Substitutions in a minibinder for a bacterial amidohydrolase family protein

The target is an amidohydrolase family protein from Bacteria.

Target sequence: MIDFHAHMGRLYREGYPEKHYLTAAQLVDRMNRDGVDISVLLPLESPEGSWGWLLTEECVAARDEFPDRLIAFMCIDPRYPRVEELFDVCVEKYGCKGFGEHVPGMAFDDPRCKVIYRKCHEYGMPIDVEIGGVCTDEPGLPRLEACLKEFPNCIFVGHGPGFWANISAEDVNMYGYPDEPVVPGGALDRLMAEYDNLYADLSAGSGWNAISRDPEFFDGFIERNWQRLMYGSDIMFASHEIPQVEWMHELQVAPEVHYAIAQGNARRLLKLDEQ

Starting binder: MAKRIIEILDRVEERILEANENGEGFTRLDLIDALVEELEEATDEEEKELLIYQIIRQIAVVDDREELFEKYLSLVDDEDSVEQGREAYRALIE

Structure prediction before any mutation:
Amino acid sequence: MIDFHAHMGRLYREGYPEKHYLTAAQLVDRMNRDGVDISVLLPLESPEGSWGWLLTEECVAARDEFPDRLIAFMCIDPRYPRVEELFDVCVEKYGCKGFGEHVPGMAFDDPRCKVIYRKCHEYGMPIDVEIGGVCTDEPGLPRLEACLKEFPNCIFVGHGPGFWANISAEDVNMYGYPDEPVVPGGALDRLMAEYDNLYADLSAGSGWNAISRDPEFFDGFIERNWQRLMYGSDIMFASHEIPQVEWMHELQVAPEVHYAIAQGNARRLLKLDEQ
Amino acid sequence: MAKRIIEILDRVEERILEANENGEGFTRLDLIDALVEELEEATDEEEKELLIYQIIRQIAVVDDREELFEKYLSLVDDEDSVEQGREAYRALIE
């Protein structure tokens, strides 16, 4: 399968153990144990996303070490004055296949963020976005919706507590993990039905919350939206427990649906089968 | 270039771990201090630009960023590095 949301390197955060370093080799070793053929490496260059550094160049170096196993994305903080120039370098020189993880401490529709969405639109590239506590939106995701309309060739891949809380029409706590059953008619079903450029990765505690808080509702969500869903881990260290791995292996759906979520949707977005 | 950046980051981590070997943890100030030490030793202009950006990036998101920025400027002797730092800082806070 393809992991659409992986990290590596040094992710320094408050309380982060100094020896939590995930090398490219350790990541590939974990991928082998998990049945992951390809992982997308997401840099964390906005300071709100990591105290340390996971630079685009670090992800590119890891991809060059394991070119058949790893794909590099770029990440550029929207406040960097040479964003557009650096974006083009990352595509043309480094061979980055998308943008992420986008988690700057600003409104999701800030004009500086829109520069990045416009670049992704011009290239027809995916952007992996964490919406909610850091890069802000409101219940119902009106800022994301405005960007989906404005940038139809930018492929927004939703991630994070604020994104997944919107699976429900009620109890939309964008800063946590809701415990309540899902109320039908949430924004995610509507947005995925209305916009061809909205996808999601199933990574992290937030993706697991969406899967596990109301499993019968999530079965229906897969039935309606499977062409927009992608496996993802949000792995940060070698011993990281990722319940999505076993869930994906045990998922009882039609073979076409399983293939799409496990790798087919990611292959299309990353243009892996183009000649 | 990407391999050279990893080597710089490895040295930065070694400075931090050595400074914090008593288990007090890792702070943003420790990261900034280690990056500044690497900048003072750097001779390659592209490495200097990367280090200046990383230093200013870490400064721009803290509550006391103005005071910490002035501390950064007081530690940097090179006029070109000072000007790059001011330009990057201005861009990041606007």

Every structure and binding effect described here, however believable, is computed rather than measured.

Step 1. We begin with Gln54His/Leu92Phe, which scores far above the starting design and becomes the incumbent. The starting binder has no reliable placement on the target, so there are no old contacts to compare. Now its His54, in helix 3, rests against target Leu55, while Phe92, in helix 5, lies across target Pro47, Asp77 and Arg79. A flat ring suits proline and arginine surfaces and may help anchor the binder, though we cannot divide the credit.

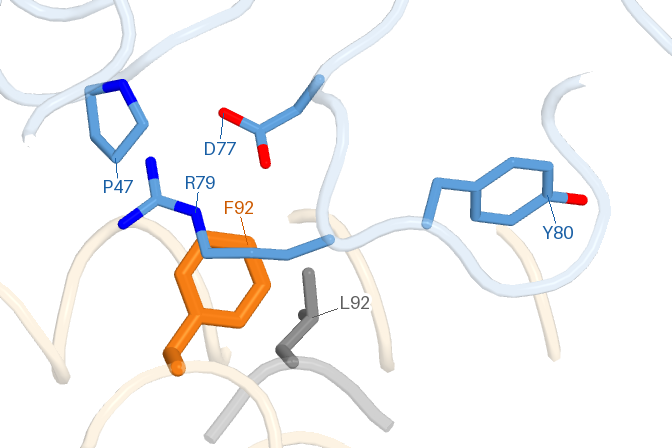
Leu92Phe beside target Pro47, Asp77, Arg79 and Tyr80, with the old side chain gray, the new one orange and target residues blue. In every panel, a dashed line is a polar contact in that particular model; some don't hold up in repeat predictions, and the text doesn't count them.

Step 2. Ala2Ile/Leu9Lys/Gln84Lys scores above the incumbent and replaces it. In helix 1, Ile2 extends alanine's contact with target Glu57 to Val60 and Tyr94. Lys9 gives up leucine's contact with target Arg10 but stays against Trp53 and Leu55, adding a hydrogen bond to the Trp53 backbone and a salt bridge with Glu58. Position 84 has no persistent contact either way. The helix 1 gains plausibly outweigh losses elsewhere, including binder Asp10's salt bridge to target Arg10.

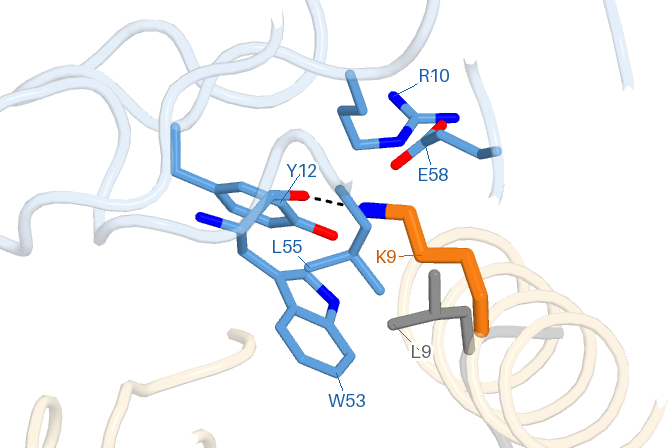
Leu9Lys with target Arg10, Trp53, Leu55 and Glu58.

Step 3. With Arg28Ala/Glu94Asp, the design scores below the incumbent, and we discard it. Binder position 28, in helix 2, touches target Trp51 as either residue, and the terminal position 94 only grazes target Arg112 before and after. Alanine offers a tryptophan less surface than arginine does, but the contacts themselves do not explain the drop.

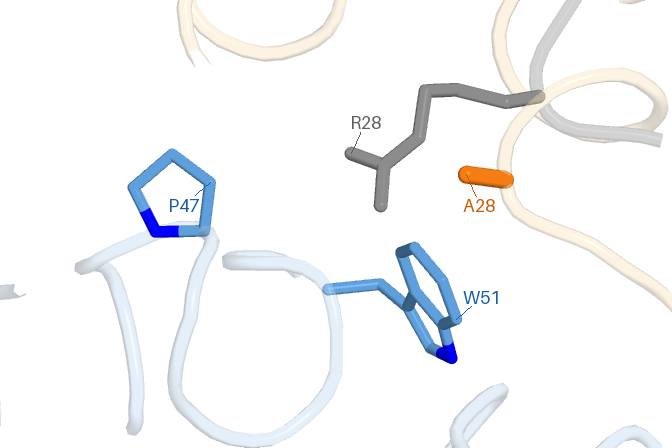
Arg28Ala near target Pro47 and Trp51.

Step 4. Thr27Trp/Leu31Tyr scores far below the incumbent. In the binder's loop, Trp27 trades threonine's faint contact with target Trp51 for equally faint ones with Tyr12 and Trp53. In helix 2, Leu31 touches both target tryptophans, whereas Tyr31 keeps only Trp53. The binder shifts, its Val12 leaves target Trp53, its Arg57 loses a hydrogen bond to the target Gly52 backbone, and its Glu13 nears the like-charged target Glu58. The larger rings together may be too much for this space.

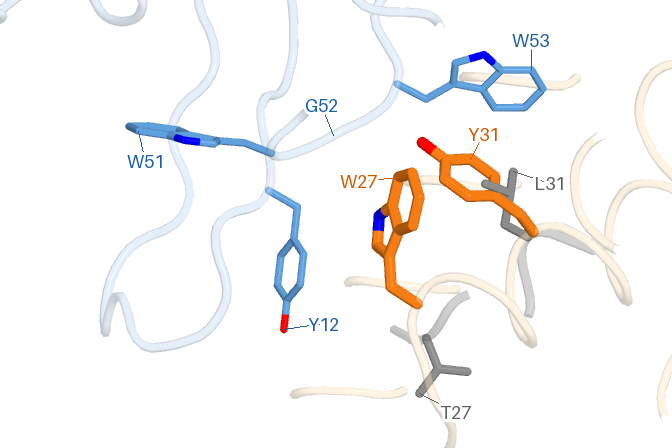
Thr27Trp/Leu31Tyr with target Tyr12, Trp51 and Trp53.

Step 5. Next comes Ala88Tyr, which scores above the incumbent and is carried forward. From helix 5, alanine only just reaches target Pro81; tyrosine settles against both Tyr80 and Pro81. Because this substitution comes alone, we can credit it, and the likely reason is that its ring covers loop surface that a methyl group leaves exposed.

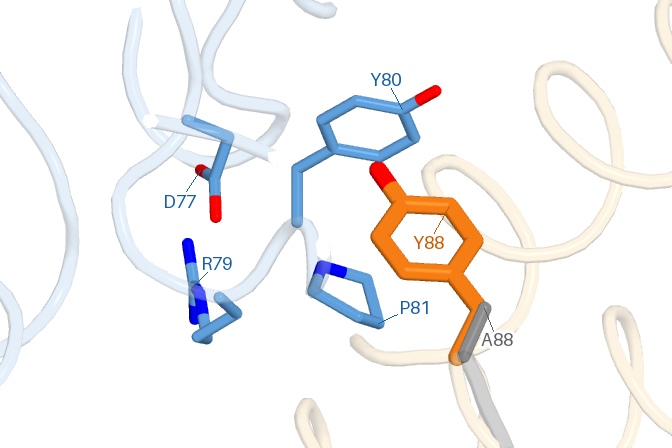
Ala88Tyr beside target Tyr80 and Pro81.

Step 6. The pair Gly25Met/Tyr88Trp scores below the incumbent, so Tyr88 stays. Trp88 meets the same target residues, Tyr80 and Pro81, gaining no partner for its extra size. In the binder's loop, Met25 touches target Gly15 where glycine brushes Tyr16, and neighboring Phe26 moves from target Glu18 to Pro17. Either the larger ring or the loss of a flexible glycine could be responsible.

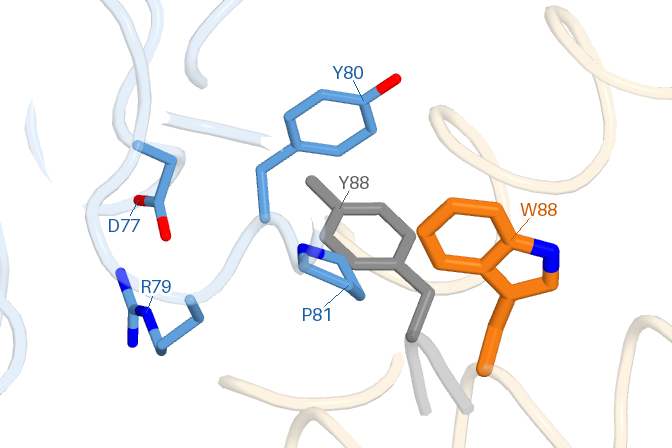
Tyr88Trp beside target Tyr80 and Pro81.

Step 7. Leu50Phe/Arg57Val, both in helix 3, scores above the incumbent and takes its place. Leu50 has no lasting contact, but Phe50 reaches target Trp53 and Leu55. Arg57 forms a salt bridge with target Glu45 and hydrogen bonds to the Glu45 and Gly52 backbones; Val57 exchanges all this for nonpolar contact with Pro47. Binder Phe26 also moves from target Glu18 to Arg10, and Leu31 leaves target Trp51. Added hydrophobic burial seems to repay the lost polar bonds.

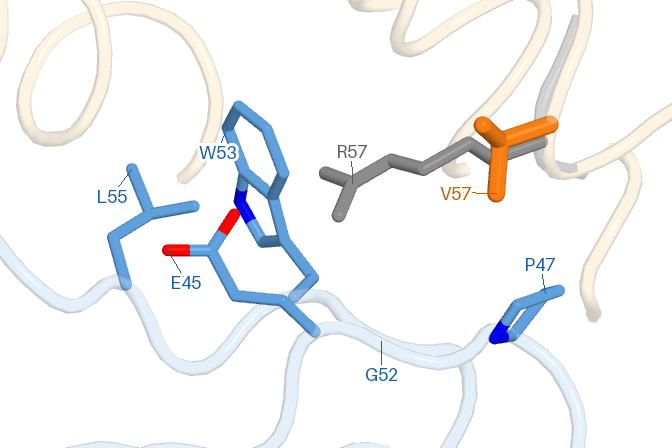
Arg57Val among target Glu45, Pro47 and Gly52.

Step 8. Glu14Asp/Leu17Glu, in helix 1, scores about level with the incumbent and is not kept. Position 14 stays clear of the target. Leu17 leans on target Arg10, and Glu17 makes a salt bridge with it instead, while binder Leu31 and Gln58 pick up target Trp51. An ion pair must pay for displacing water, which may leave it worth no more than the leucine contact.

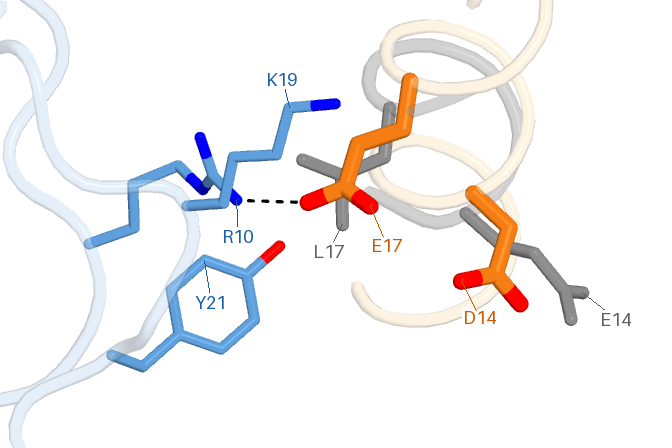
Glu14Asp/Leu17Glu with target Arg10, Lys19 and Tyr21.

Step 9. For His54Phe/Gln58Ser/Tyr88Glu, the result is a design that scores far below the incumbent. Phe54 widens histidine's contact with target Trp53 to include Gly52 and Leu55, and Ser58 skims Trp51 where glutamine has no regular partner. Tyr88, which in the incumbent lies on target Pro81 and hydrogen-bonds to Arg82, becomes a glutamate that hardly reaches Pro81. Binder Ile6 and Phe92 lose target Glu58 and Asp77, respectively. Given step 5, the missing tyrosine is our leading suspect.

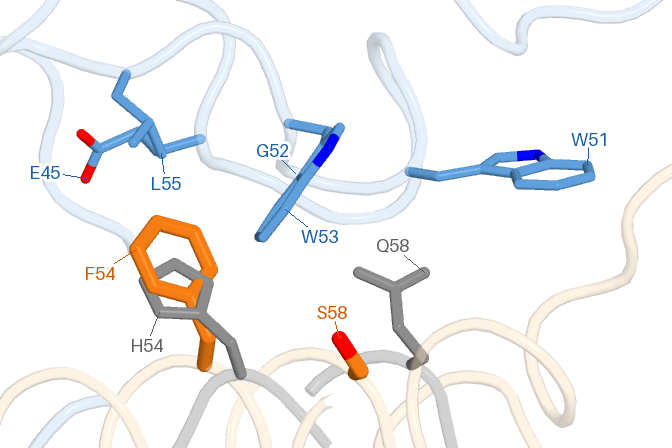
His54Phe/Gln58Ser with target Trp51, Gly52, Trp53 and Leu55.

Step 10. Ile2Glu/Tyr53Trp scores much like the incumbent, which stands. Glu2 keeps target Glu57 and Tyr94 but loses the nonpolar Val60. In helix 3, the new tryptophan extends tyrosine's contact with target Tyr80 to Asp77 and Arg79. Binder Ala91 gains target Pro81, but Phe92 loses target Asp77 and Tyr88 its bond to target Arg82. Gains and losses may simply cancel.

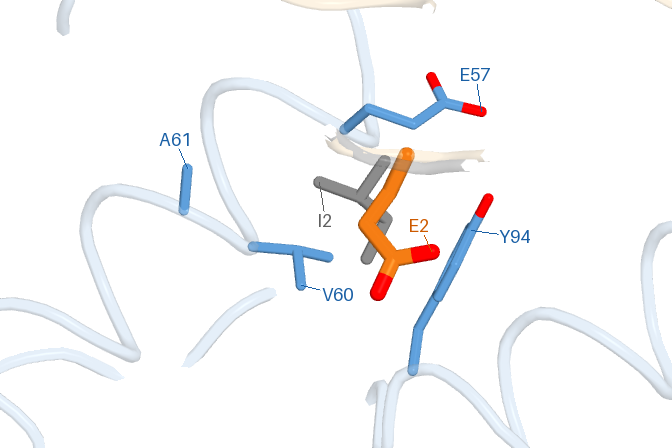
Ile2Glu near target Glu57, Val60 and Tyr94.

Step 11. The triple Glu13Val/Leu35Asp/Phe50Met scores far below the incumbent. In helix 1, Val13 touches target Arg10 and Tyr12, where glutamate only skirts Arg10. Leu35, in helix 2, and Phe50 both press on target Trp53; Asp35 and Met50 scarcely reach it, and Met50 loses Leu55 too. Despite new backbone hydrogen bonds elsewhere, binder Phe26 leaves target Arg10 and Tyr88 releases target Arg82. Uncovering the target tryptophan probably hurts, as may removing the acid near Arg10.

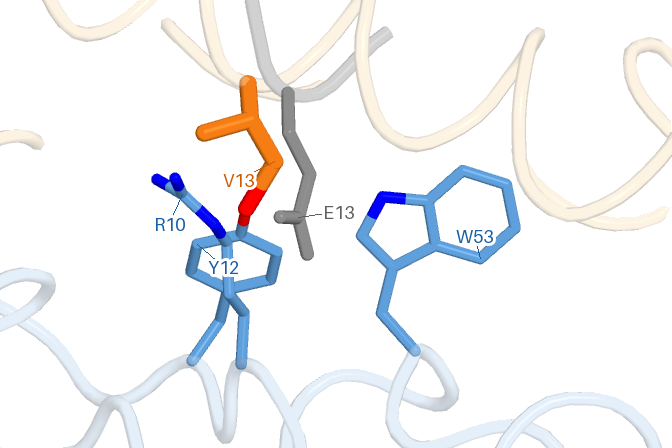
Glu13Val with target Arg10, Tyr12 and Trp53.

Step 12. Now take Glu49Asn/His54Val, which scores below the incumbent. In helix 3, Glu49 forms a salt bridge with target Arg82, while the shorter, neutral Asn49 finds no stable partner. Val54 keeps histidine's contact with target Trp53. Elsewhere, binder Leu31 and Gln58 gain target Trp51 and Phe26 loses target Arg10. The broken ion pair is a plausible cause, although the valine could contribute.

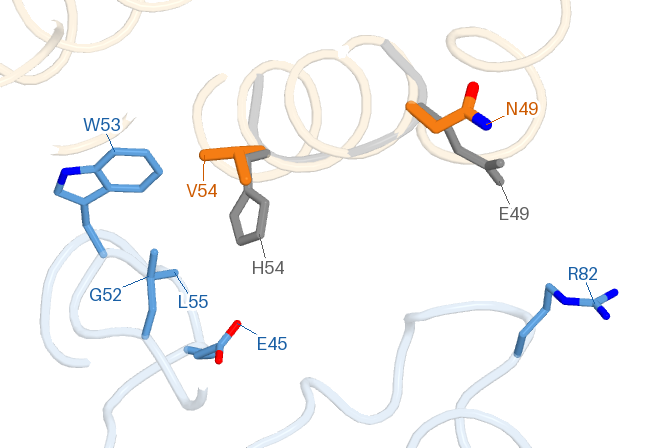
Glu49Asn/His54Val with target Trp53 and Arg82.

Step 13. Phe26Ile/Val61Ile scores neither above nor below the incumbent to any clear degree, and we set it aside. Loop residue 26 still meets target Arg10 and Tyr12, and helix 3 residue 61 still meets target Pro47 and Glu48; only binder Lys9's contact with target Leu55 disappears. Both positions appear to accept a different hydrophobic shape.

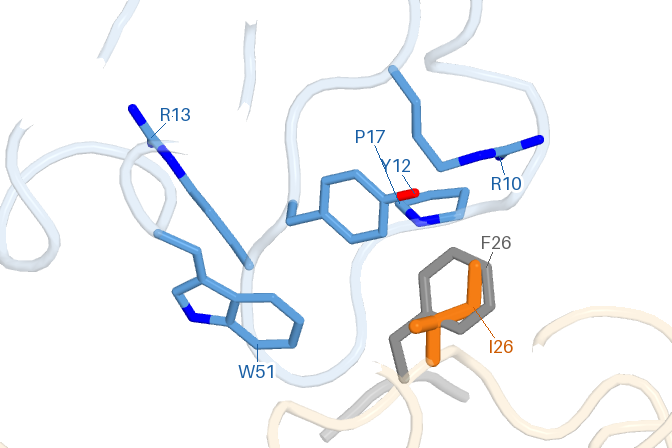
Phe26Ile beside target Arg10 and Tyr12.

Step 14. Lys9Arg/Arg28Lys/Phe92Arg scores far below the incumbent. Arg9 retains the salt bridge with target Glu58 but lacks lysine's hydrogen bond to the Trp53 backbone. Lys28 keeps arginine's bond to the target Pro47 backbone and also touches Trp51. Arg92 pairs with target Asp77, yet abandons phenylalanine's contact with Pro47 and brings positive charge close to Arg79. Binder Tyr53 gains hydrogen bonds to target Glu45 and Asp77, while Tyr88 loses its bond to target Arg82. The changes at 9 and 92 are both credible culprits.

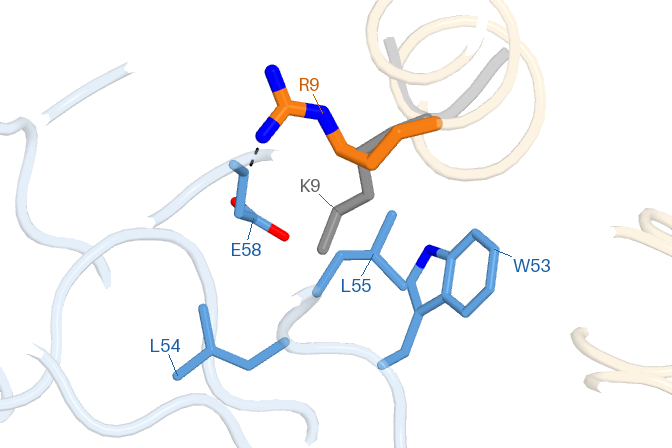
Lys9Arg with target Trp53, Leu55 and Glu58.

Step 15. On its own, Glu13Lys scores far below the incumbent. Glutamate sits at the fringe of target Arg10, whereas lysine lies against it; the binder moves, and its Phe26 loses that arginine. We infer that a negative charge here complements Arg10 and a positive one is repelled, which also fits the valine in step 11. A residue with little direct contact can evidently matter greatly.

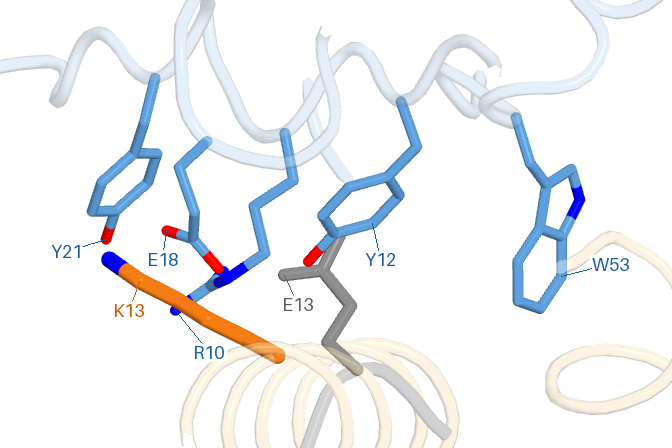
Glu13Lys near target Arg10 and Tyr12.

Step 16. His54Gln/Val57Arg restores two starting residues and scores about even with the incumbent, which we retain. Gln54 hydrogen-bonds to target Trp53 where histidine rests against it. Arg57 gives up valine's contact with target Pro47 and recovers the Glu45 salt bridge and the bonds to the Glu45 and Gly52 backbones. Binder Phe50 loses target Trp53, and Phe26 loses target Arg10. The polar and nonpolar arrangements seem interchangeable, hinting, without proof, that the phenylalanines drive the gains in steps 1 and 7.

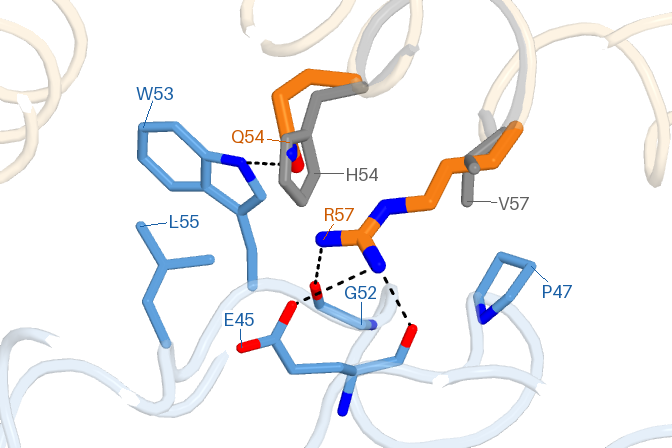
His54Gln/Val57Arg with target Glu45, Pro47, Gly52 and Trp53.

The best design overall is the one from step 7, carrying Ala2Ile, Leu9Lys, Leu50Phe, Gln54His, Arg57Val, Gln84Lys, Ala88Tyr and Leu92Phe. It scores far above the start and has a confidently predicted interface.

Final binder: MIKRIIEIKDRVEERILEANENGEGFTRLDLIDALVEELEEATDEEEKEFLIYHIIVQIAVVDDREELFEKYLSLVDDEDSVEKGREYYRAFIE

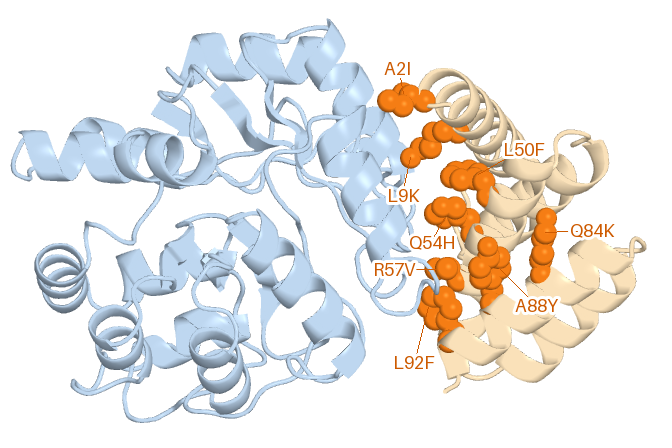
The final complex, with the target pale blue, the binder pale orange and side chains that differ from the start as orange spheres.

So what does this target want? The predictions favor surrounding its Trp53 with nonpolar side chains, supplied by binder Val12, Leu31, Leu35 and Phe50, and placing a lysine at binder position 9 to reach both that tryptophan's backbone and target Glu58. Binder Ile2, Ile5 and Ile6 cover the target helix around Glu57. On the target's loops, the predictions favor aromatic rings: binder Phe92 over Pro47, Asp77 and Arg79, and binder Tyr88 against Pro81. They also favor binder glutamates at 13 and 49, near target Arg10 and Arg82, and a long basic residue at 28 by the target Pro47 backbone.

Binder positions 2, 17, 26, 53, 54, 57 and 61 tolerate some alternatives, at least in the pairs tried. The clearest thing to avoid is lysine at 13. With less certainty, since these substitutions come in groups, the predictions also disfavor large rings at 27 and 31, charges at 35, 88 and 92, and trading away the cover on target Trp53 for new contacts elsewhere.